A tyrosine in one strand of the target offers its backbone for pairing, close to a loop rich in histidine and arginine. The target is a DUF427 domain-containing protein from an unclassified Mycobacterium, and its partner is a 72-residue minibinder. All structures and binding effects here come from computation, not measurement.

Target sequence: MTHGHSGRRPIHIPTDEYPITVNPTGRRVTVRIGDEIIADSANALTLQESNHPAVQYIPLSDVKTDLLARSQTTSYCPFKGDAAYFHVTTAAGRCVADAIWTYEQPFAAVAPIAGHVAFYSDKADISVADA

Starting binder: MKEEKFEYKGYTVTAKYYEEIENGYKRYKMDAILIKDGEEKEYKKKYIYDAFSEEEAVESMKEDLKDWIDEN

Co-folded model of the target and the binder:
């Protein structure tokens, strides 16, 4: 029999006053570190949370995953769930710690971001193509 | 930097945390040291919390640390 304490972390549901939407970006999204392309996708999702800057969520299949190493860093968002993190080491040997996050089991409100990763804009160069 | 200390199931927990703004999001970053039965064994944990308030972040922090203790 498995017993834990009975406490629970906060869980929030988006509302009209604090909306979260996830929609196809509809444009090519390319992510670089230095001169190296780390991700290149026509299938990214744009997550918009309230008045925060939009975030590009890129299918993991469009990322150079052999450059990624799983980090011990974790985070929790009451709207999205638990996030895991990856370090990126470029072919040139540049190591960028915790450059990528992902929600492997996102909450229902943001379920489409499962299987996708996002990059920190201060750690990688994220380009969204013009139409 | 703020500190939360507590004892739980034989662990002494010291968690230091601080607020940081990333991409317009308020985040609470935490480094915790857990010591079982004095100083015989030390565990280090690091967590990040997206929370609307410090109170919510502290609640999440304590729950995660207690969950870890319950599993270890």
């Amino acid at each position: 029999m498995t017993h834990g304490h009975s406490g629970r972390r906060p869980i929030h549901i988006p509302t009209d006053e604090y909306p979260i939407t996830v929609n196809p970006t509809g444009r090519r999204v390319t992510v670089r570190i230095g001169d190296e392309i780390i991700a290149d996708s026509a299938n990214a999702l744009t997550l918009q949370e309230s008045n925060h800057p939009a975030v590009q969520y890129i299918p993991l299949s469009d990322v150079k995953t052999d450059l990624l190493a799983r980090s011990q860093t974790t985070s929790y968002c009451p709207f999205k769930g638990d996030a895991a993190y990856f370090h990126v080491t470029t072919a040139a040997g540049r190591c960028v710690a915790d450059a990528i996050w992902t929600y492997e089991q996102p909450f229902a409100a943001v379920a489409p971001i499962a299987g996708h990763v996002a990059f920190y804009s201060d750690k990688a160069d994220i380009s969204v193509a013009d139409a | 930097m703020k500190e939360e200390k507590f004892e739980y199931k034989g662990y002494t927990v010291t968690a230091k945390y601080y607020e940081e703004i990333e991409n317009g999001y308020k985040r609470y970053k935490m480094d915790a040291i857990l010591i079982k039965d004095g100083e015989e064994k030390e565990y280090k944990k690091k967590y990040i919390y997206d929370a609307f308030s410090e109170e919510e972040a502290v609640e999440s922090m304590k729950e995660d640390l207690k969950d870890w203790i319950d599993e270890n």

At the start, the binder's fourth strand pairs with target T74 and Y76, while its helix lies along the target's loop from H5 to H12. Each mutant is made from the incumbent, the best design so far, and compared with it.

## Mutant 1: D67→N

In the binder's helix, D67 rests against target H5 and hydrogen-bonds to it. What does D67→N do?

Prediction: Computed binding goes up sharply, and the mutant becomes the incumbent. N67 only grazes H5, but binder Y49, E59 and S60 gain contact with target Y76, P10 and R9, respectively. Removing the charge may let the binder settle better across the site.

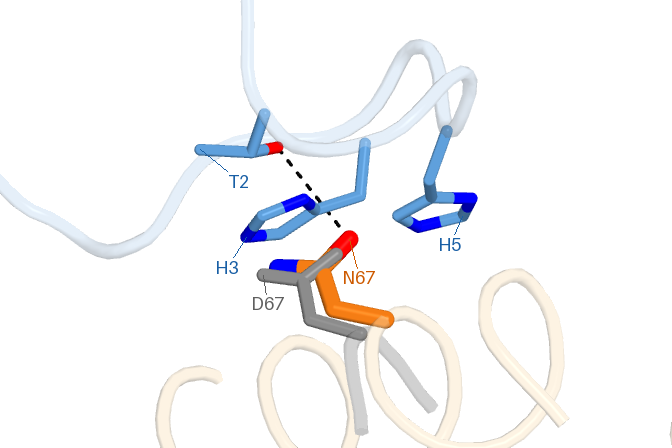
D67→N near target T2, H3 and H5, with the old side chain gray, the new one orange and target residues blue. Dashes in these pictures mark polar contacts in a single prediction; a bond that most other predictions lack is treated as absent in the text.

## Mutant 2: A51→N

Binder A51 sits in a loop and makes no lasting contact with the target. How does A51→N fare?

Prediction: Computed binding goes down steeply, and the binder can no longer be placed reliably. The contacts do not explain this, though the loop may lack room for a larger, polar side chain.

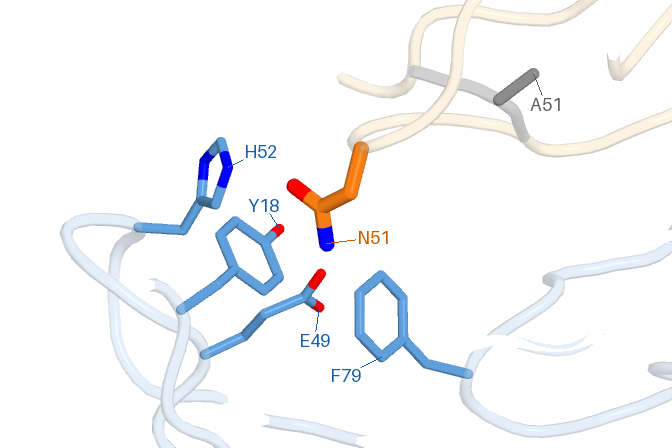
A51→N with target Y18, E49, H52 and F79.

## Mutant 3: Y8→G

On the binder's first strand, Y8 just brushes target H5. What follows from Y8→G?

Prediction: Down goes computed binding, by a wide margin, leaving the bound position uncertain. So faint a contact is unlikely to be the cause. Glycine suits strands poorly, and the ring may support the binder's own fold.

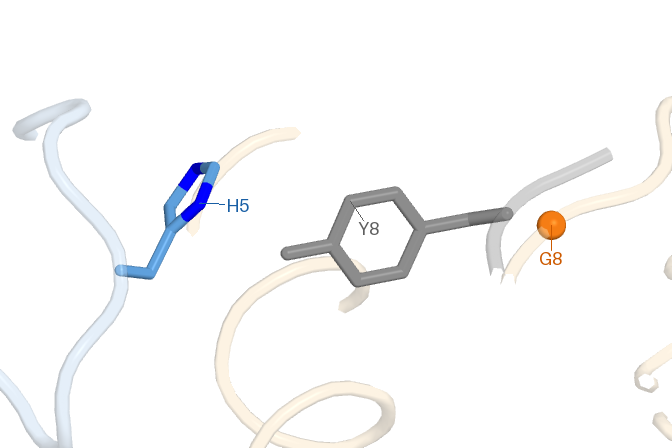
Y8→G beside target H5.

## Mutant 4: E56→A

From the binder's helix, E56 lies against target P10 and H12 and hydrogen-bonds to the histidine. What happens with E56→A?

Prediction: Computed binding goes far down, and no dependable complex emerges. Alanine is comfortable in a helix, so the likely cost is losing glutamate's reach and hydrogen bond.

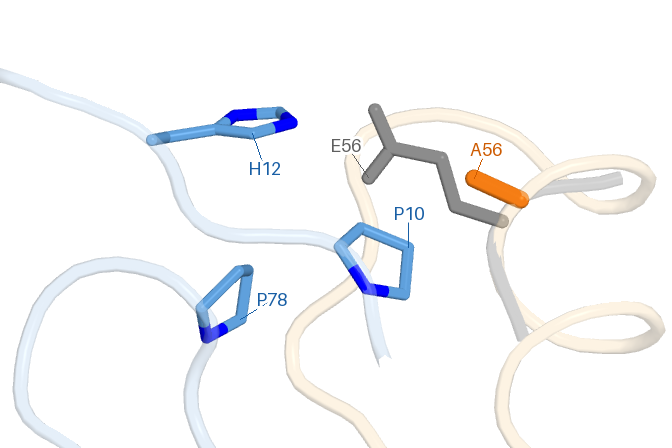
E56→A with target P10, H12 and P78.

## Mutant 5: E56→P

What if the same binder glutamate, facing target P10 and H12, undergoes E56→P?

Prediction: The mutation sends computed binding down heavily, with no clear placement for the binder. Proline cannot supply the hydrogen bond to H12 and may also distort the helix.

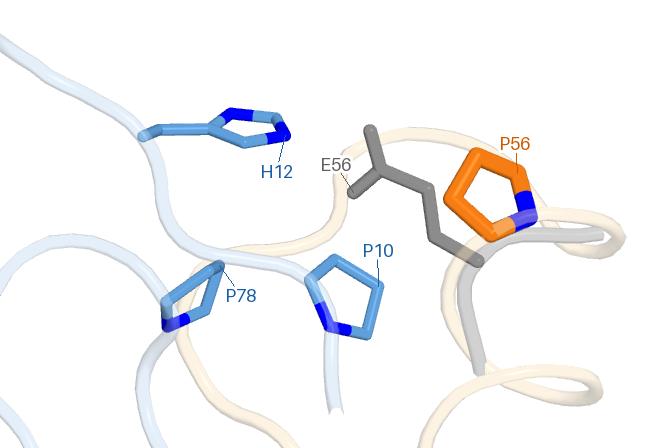
E56→P with target P10, H12 and P78.

## Mutant 6: D64→M

D64, in the binder's helix, forms a salt bridge with target R9. What is the effect of D64→M?

Prediction: Computed binding goes down a long way. M64 leans on target Y76 instead. Binder D50 loses its backbone bond to Y76, binder R27 its hydrogen bond to target Y85, and binder S60 its contact with R9. The salt bridge probably helps keep the wider interface aligned.

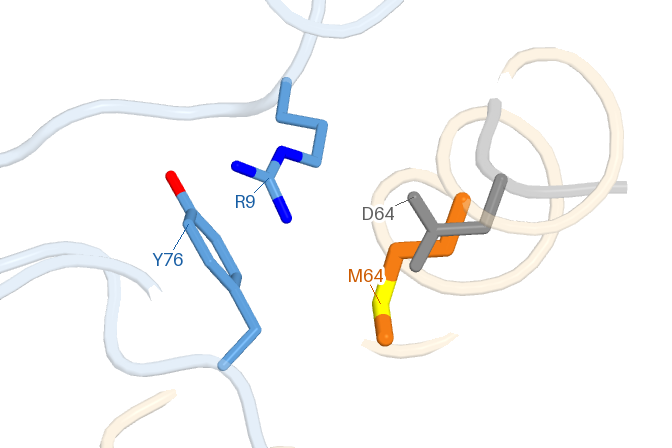
D64→M with target R9 and Y76.

## Mutant 7: E63→R

Binder E63, also in the helix, hydrogen-bonds to target H5 and lies along G7, R8 and R9. Which way does E63→R move things?

Prediction: It takes computed binding sharply down. R63 still meets G7 and R8, but the H5 bond and R9 contact are gone. A positive charge is probably unwelcome beside the target's arginines.

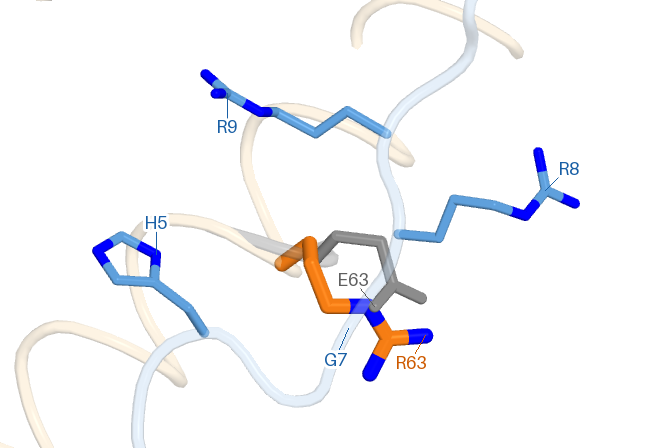
E63→R with target H5, G7, R8 and R9.

## Mutant 8: Y8→T

Binder Y8 has only a glancing contact with target H5. How does the design respond to Y8→T?

Prediction: Computed binding goes down greatly, and the docking is uncertain. Threonine suits strands yet fares badly, as glycine does, which suggests that the large aromatic side chain matters, perhaps within the binder itself.

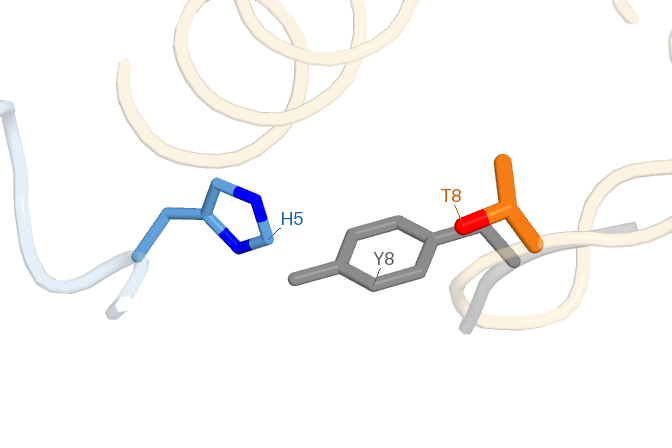
Y8→T beside target H5.

## Mutant 9: D70→Y

Near the end of the binder's helix, D70 lightly touches target G4 and H5. What comes of D70→Y?

Prediction: Computed binding is far down, with no trustworthy bound arrangement. Those light contacts offer little explanation, though the added bulk or the lost negative charge could be responsible.

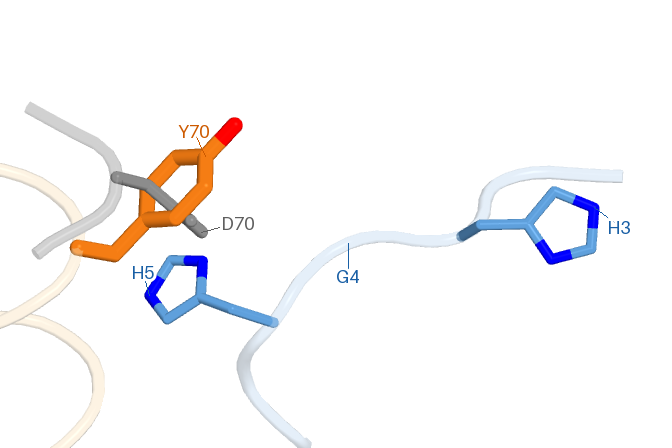
D70→Y with target H3, G4 and H5.

## Mutant 10: F52→G

From a binder loop, F52 nestles among target H12, Y18 and F79. What does F52→G bring?

Prediction: It brings computed binding down steeply, and the binder's position becomes unclear. Glycine has no side chain to offer these aromatic rings, so the mutation probably removes a hydrophobic anchor.

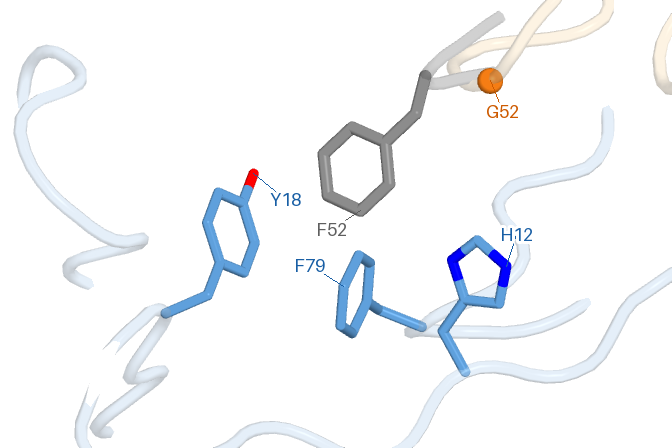
F52→G with target H12, Y18 and F79.

## Mutant 11: E56→N

Binder E56 contacts target P10 and hydrogen-bonds to H12. How does E56→N compare?

Prediction: Computed binding goes down by a large amount, and no reliable complex is found. Asparagine can form hydrogen bonds but is shorter and neutral, so polarity alone seems insufficient here.

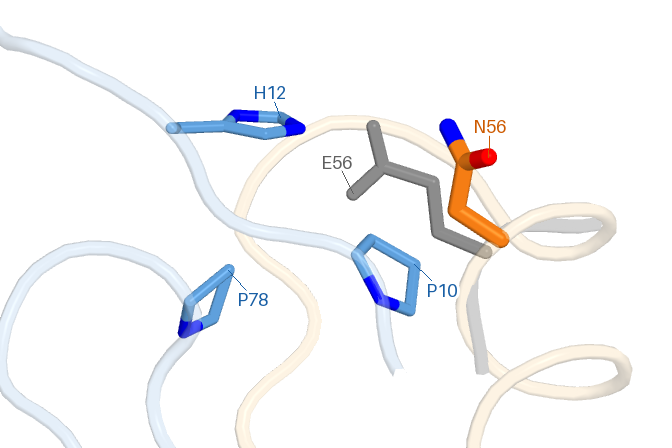
E56→N with target P10, H12 and P78.

## Mutant 12: D50→L

On the binder's fourth strand, D50 bonds backbone to backbone with target Y76 and rests on C77. What about D50→L?

Prediction: Computed binding holds about level, and the incumbent keeps D50. L50 preserves both contacts, although binder R27 loses its hydrogen bond to target Y85. The position probably tolerates the swap because the pairing runs through the backbone.

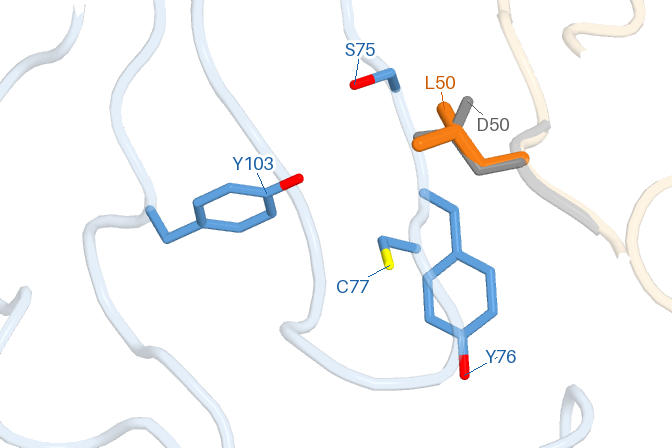
D50→L with target S75, Y76, C77 and Y103.

## Mutant 13: Y43→L

Earlier in that binder strand, Y43 has no persistent contact with the target. What does Y43→L do?

Prediction: Computed binding goes up, and L43 joins N67 in the incumbent. The leucine makes no lasting target contact either, but binder K46 now sits against target T73. The benefit is presumably indirect, perhaps through a shift in how the strand lies.

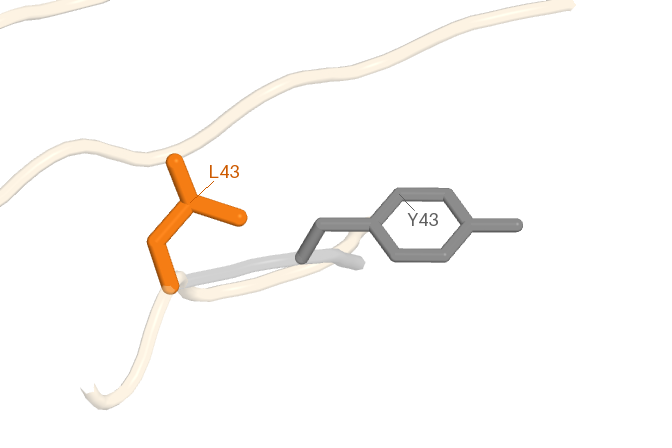
Y43→L, with no target residue close enough to be drawn.

## Mutant 14: Y25→I

Y25, on the binder's third strand, presses against target E49 and H52 and hydrogen-bonds to E49. Where does Y25→I lead?

Prediction: Computed binding goes down markedly, and the binder has no well-defined place on the target. Isoleucine favors strands, so the missing ring and hydroxyl are the likelier cause of this large loss.

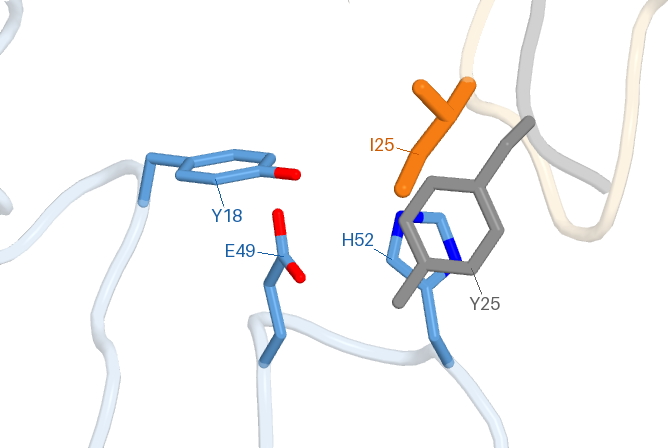
Y25→I with target Y18, E49 and H52.

## Mutant 15: D64→M

With L43 in place, binder D64 still forms its salt bridge with target R9. How does D64→M fare in this background?

Prediction: Again computed binding goes far down, this time without a credible bound structure. Both results point to a need for negative charge opposite R9.

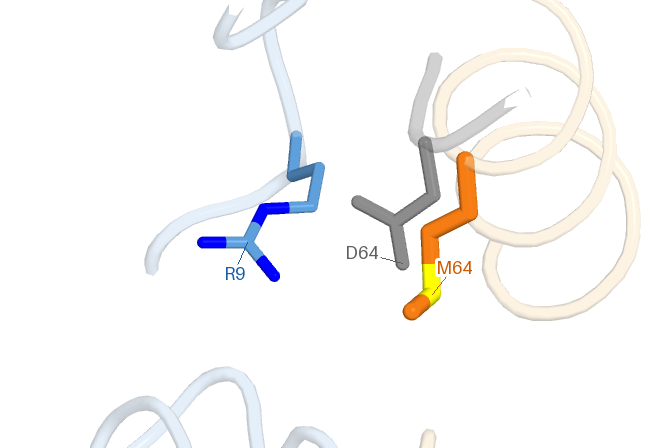
D64→M beside target R9.

## Mutant 16: E56→R

Binder E56 continues to lie against target P10 and bond to H12. What is the result of E56→R?

Prediction: Computed binding goes down sharply, and the placement is unresolved. Arginine has length but the opposite charge. Taken with alanine, proline and asparagine, it suggests that glutamate's combination of reach and acidity suits this spot.

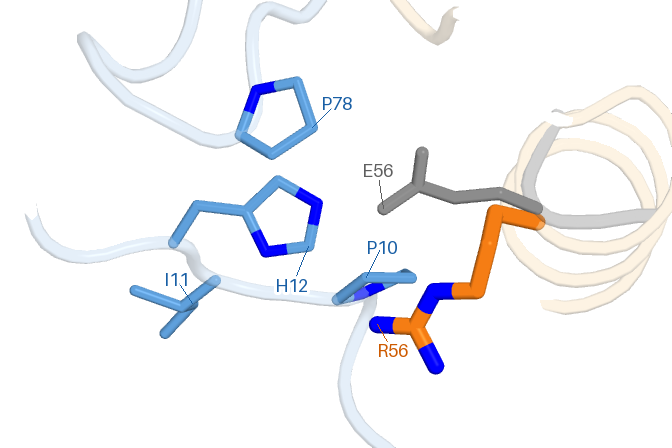
E56→R with target P10, I11, H12 and P78.

## Mutant 17: K46→L

On the binder's fourth strand, K46 makes backbone hydrogen bonds with target Q72 and T74 and leans on T73. What follows from K46→L?

Prediction: Computed binding goes down. L46 only skims T73 and T74, and binder I48 also loses contact with T73. Leucine may shift this stretch enough to loosen the strand pairing.

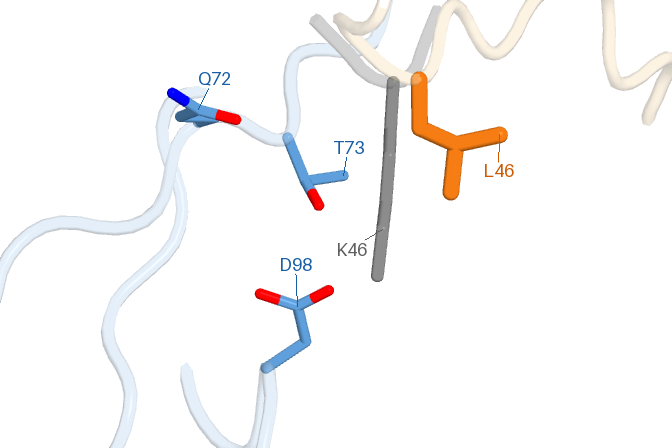
K46→L with target Q72, T73 and D98.

## Mutant 18: F52→G

In the incumbent carrying L43, binder F52 still sits among target H12, Y18 and F79. What does F52→G do here?

Prediction: Once more it drives computed binding far down. G52 makes no lasting target contact, and binder I48 comes away from target T73. Binder Y8 gains contact with target H5, apparently too little to replace the aromatic packing.

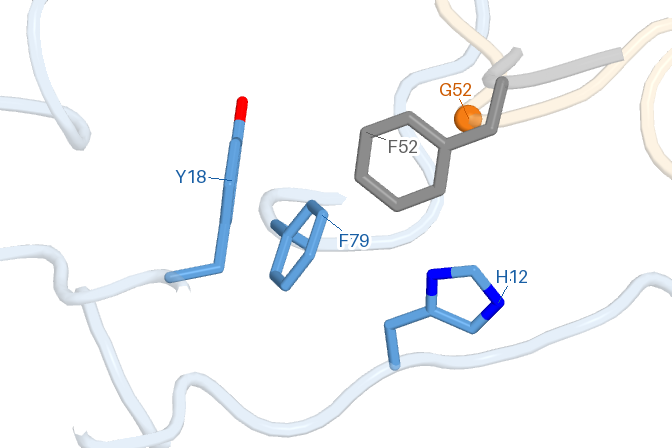
F52→G with target H12, Y18 and F79.

## Mutant 19: Y47→R

Y47, on the binder's fourth strand, only grazes target T74. How does Y47→R turn out?

Prediction: Computed binding goes up, making this mutant the incumbent. R47 lies along target T74 and S75, hydrogen-bonds to T74 and forms a salt bridge with D82. These gains seem to outweigh its closeness to the like-charged target R9. Binder S60 loses its contact with R9.

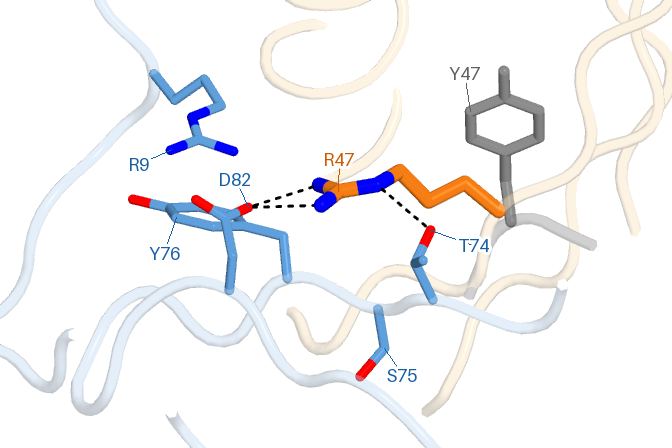
Y47→R with target R9, T74, S75, Y76 and D82.

## What does this target want from a binder?

The best design overall carries D67→N, Y43→L and Y47→R. Its computed binding is far above that of the start, and its interface is predicted with confidence.

Final binder: MKEEKFEYKGYTVTAKYYEEIENGYKRYKMDAILIKDGEEKELKKKRIYDAFSEEEAVESMKEDLKNWIDEN

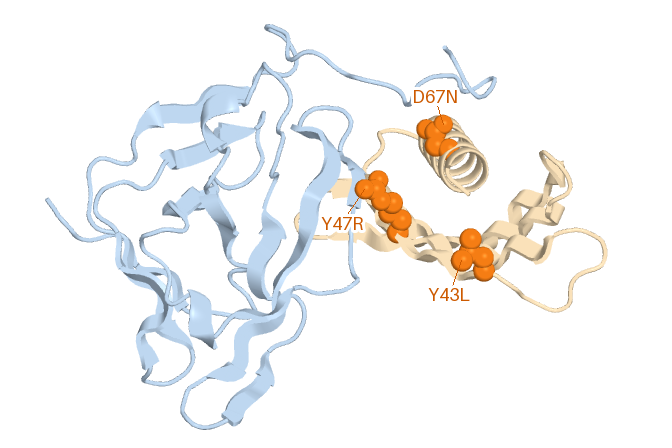
The whole final complex, with the target pale blue, the binder pale orange and the side chains changed by Y43→L, Y47→R and D67→N as orange spheres.

The predictions favor a binder strand that pairs with target T74 and Y76 through the backbones of I48 and D50. Position 50 accepts leucine about as well as aspartate, and position 47 benefits from an arginine that reaches target D82. Lysine is preferred to leucine at 46, and leucine to tyrosine at 43, away from the target. Binder Y49 rests on target Y76, and binder R27 hydrogen-bonds to target S75, Y85 and Y120, though neither is tested by mutation.

Along the helix, they favor acidic side chains facing the target's basic loop: binder E56 at target H12, E63 along target G7 to R9, and D64 opposite target R9. Position 67 does better with neutral asparagine, which hydrogen-bonds to target S6 in the final model. Aromatic rings complete the interface, with binder F52 among target H12, Y18 and F79, and binder Y25 against target E49 and H52.

The predictions argue against removing those rings, or neutralizing or reversing those acidic charges. They also favor keeping binder Y8, A51 and D70: a residue that scarcely meets the target can still be costly to change.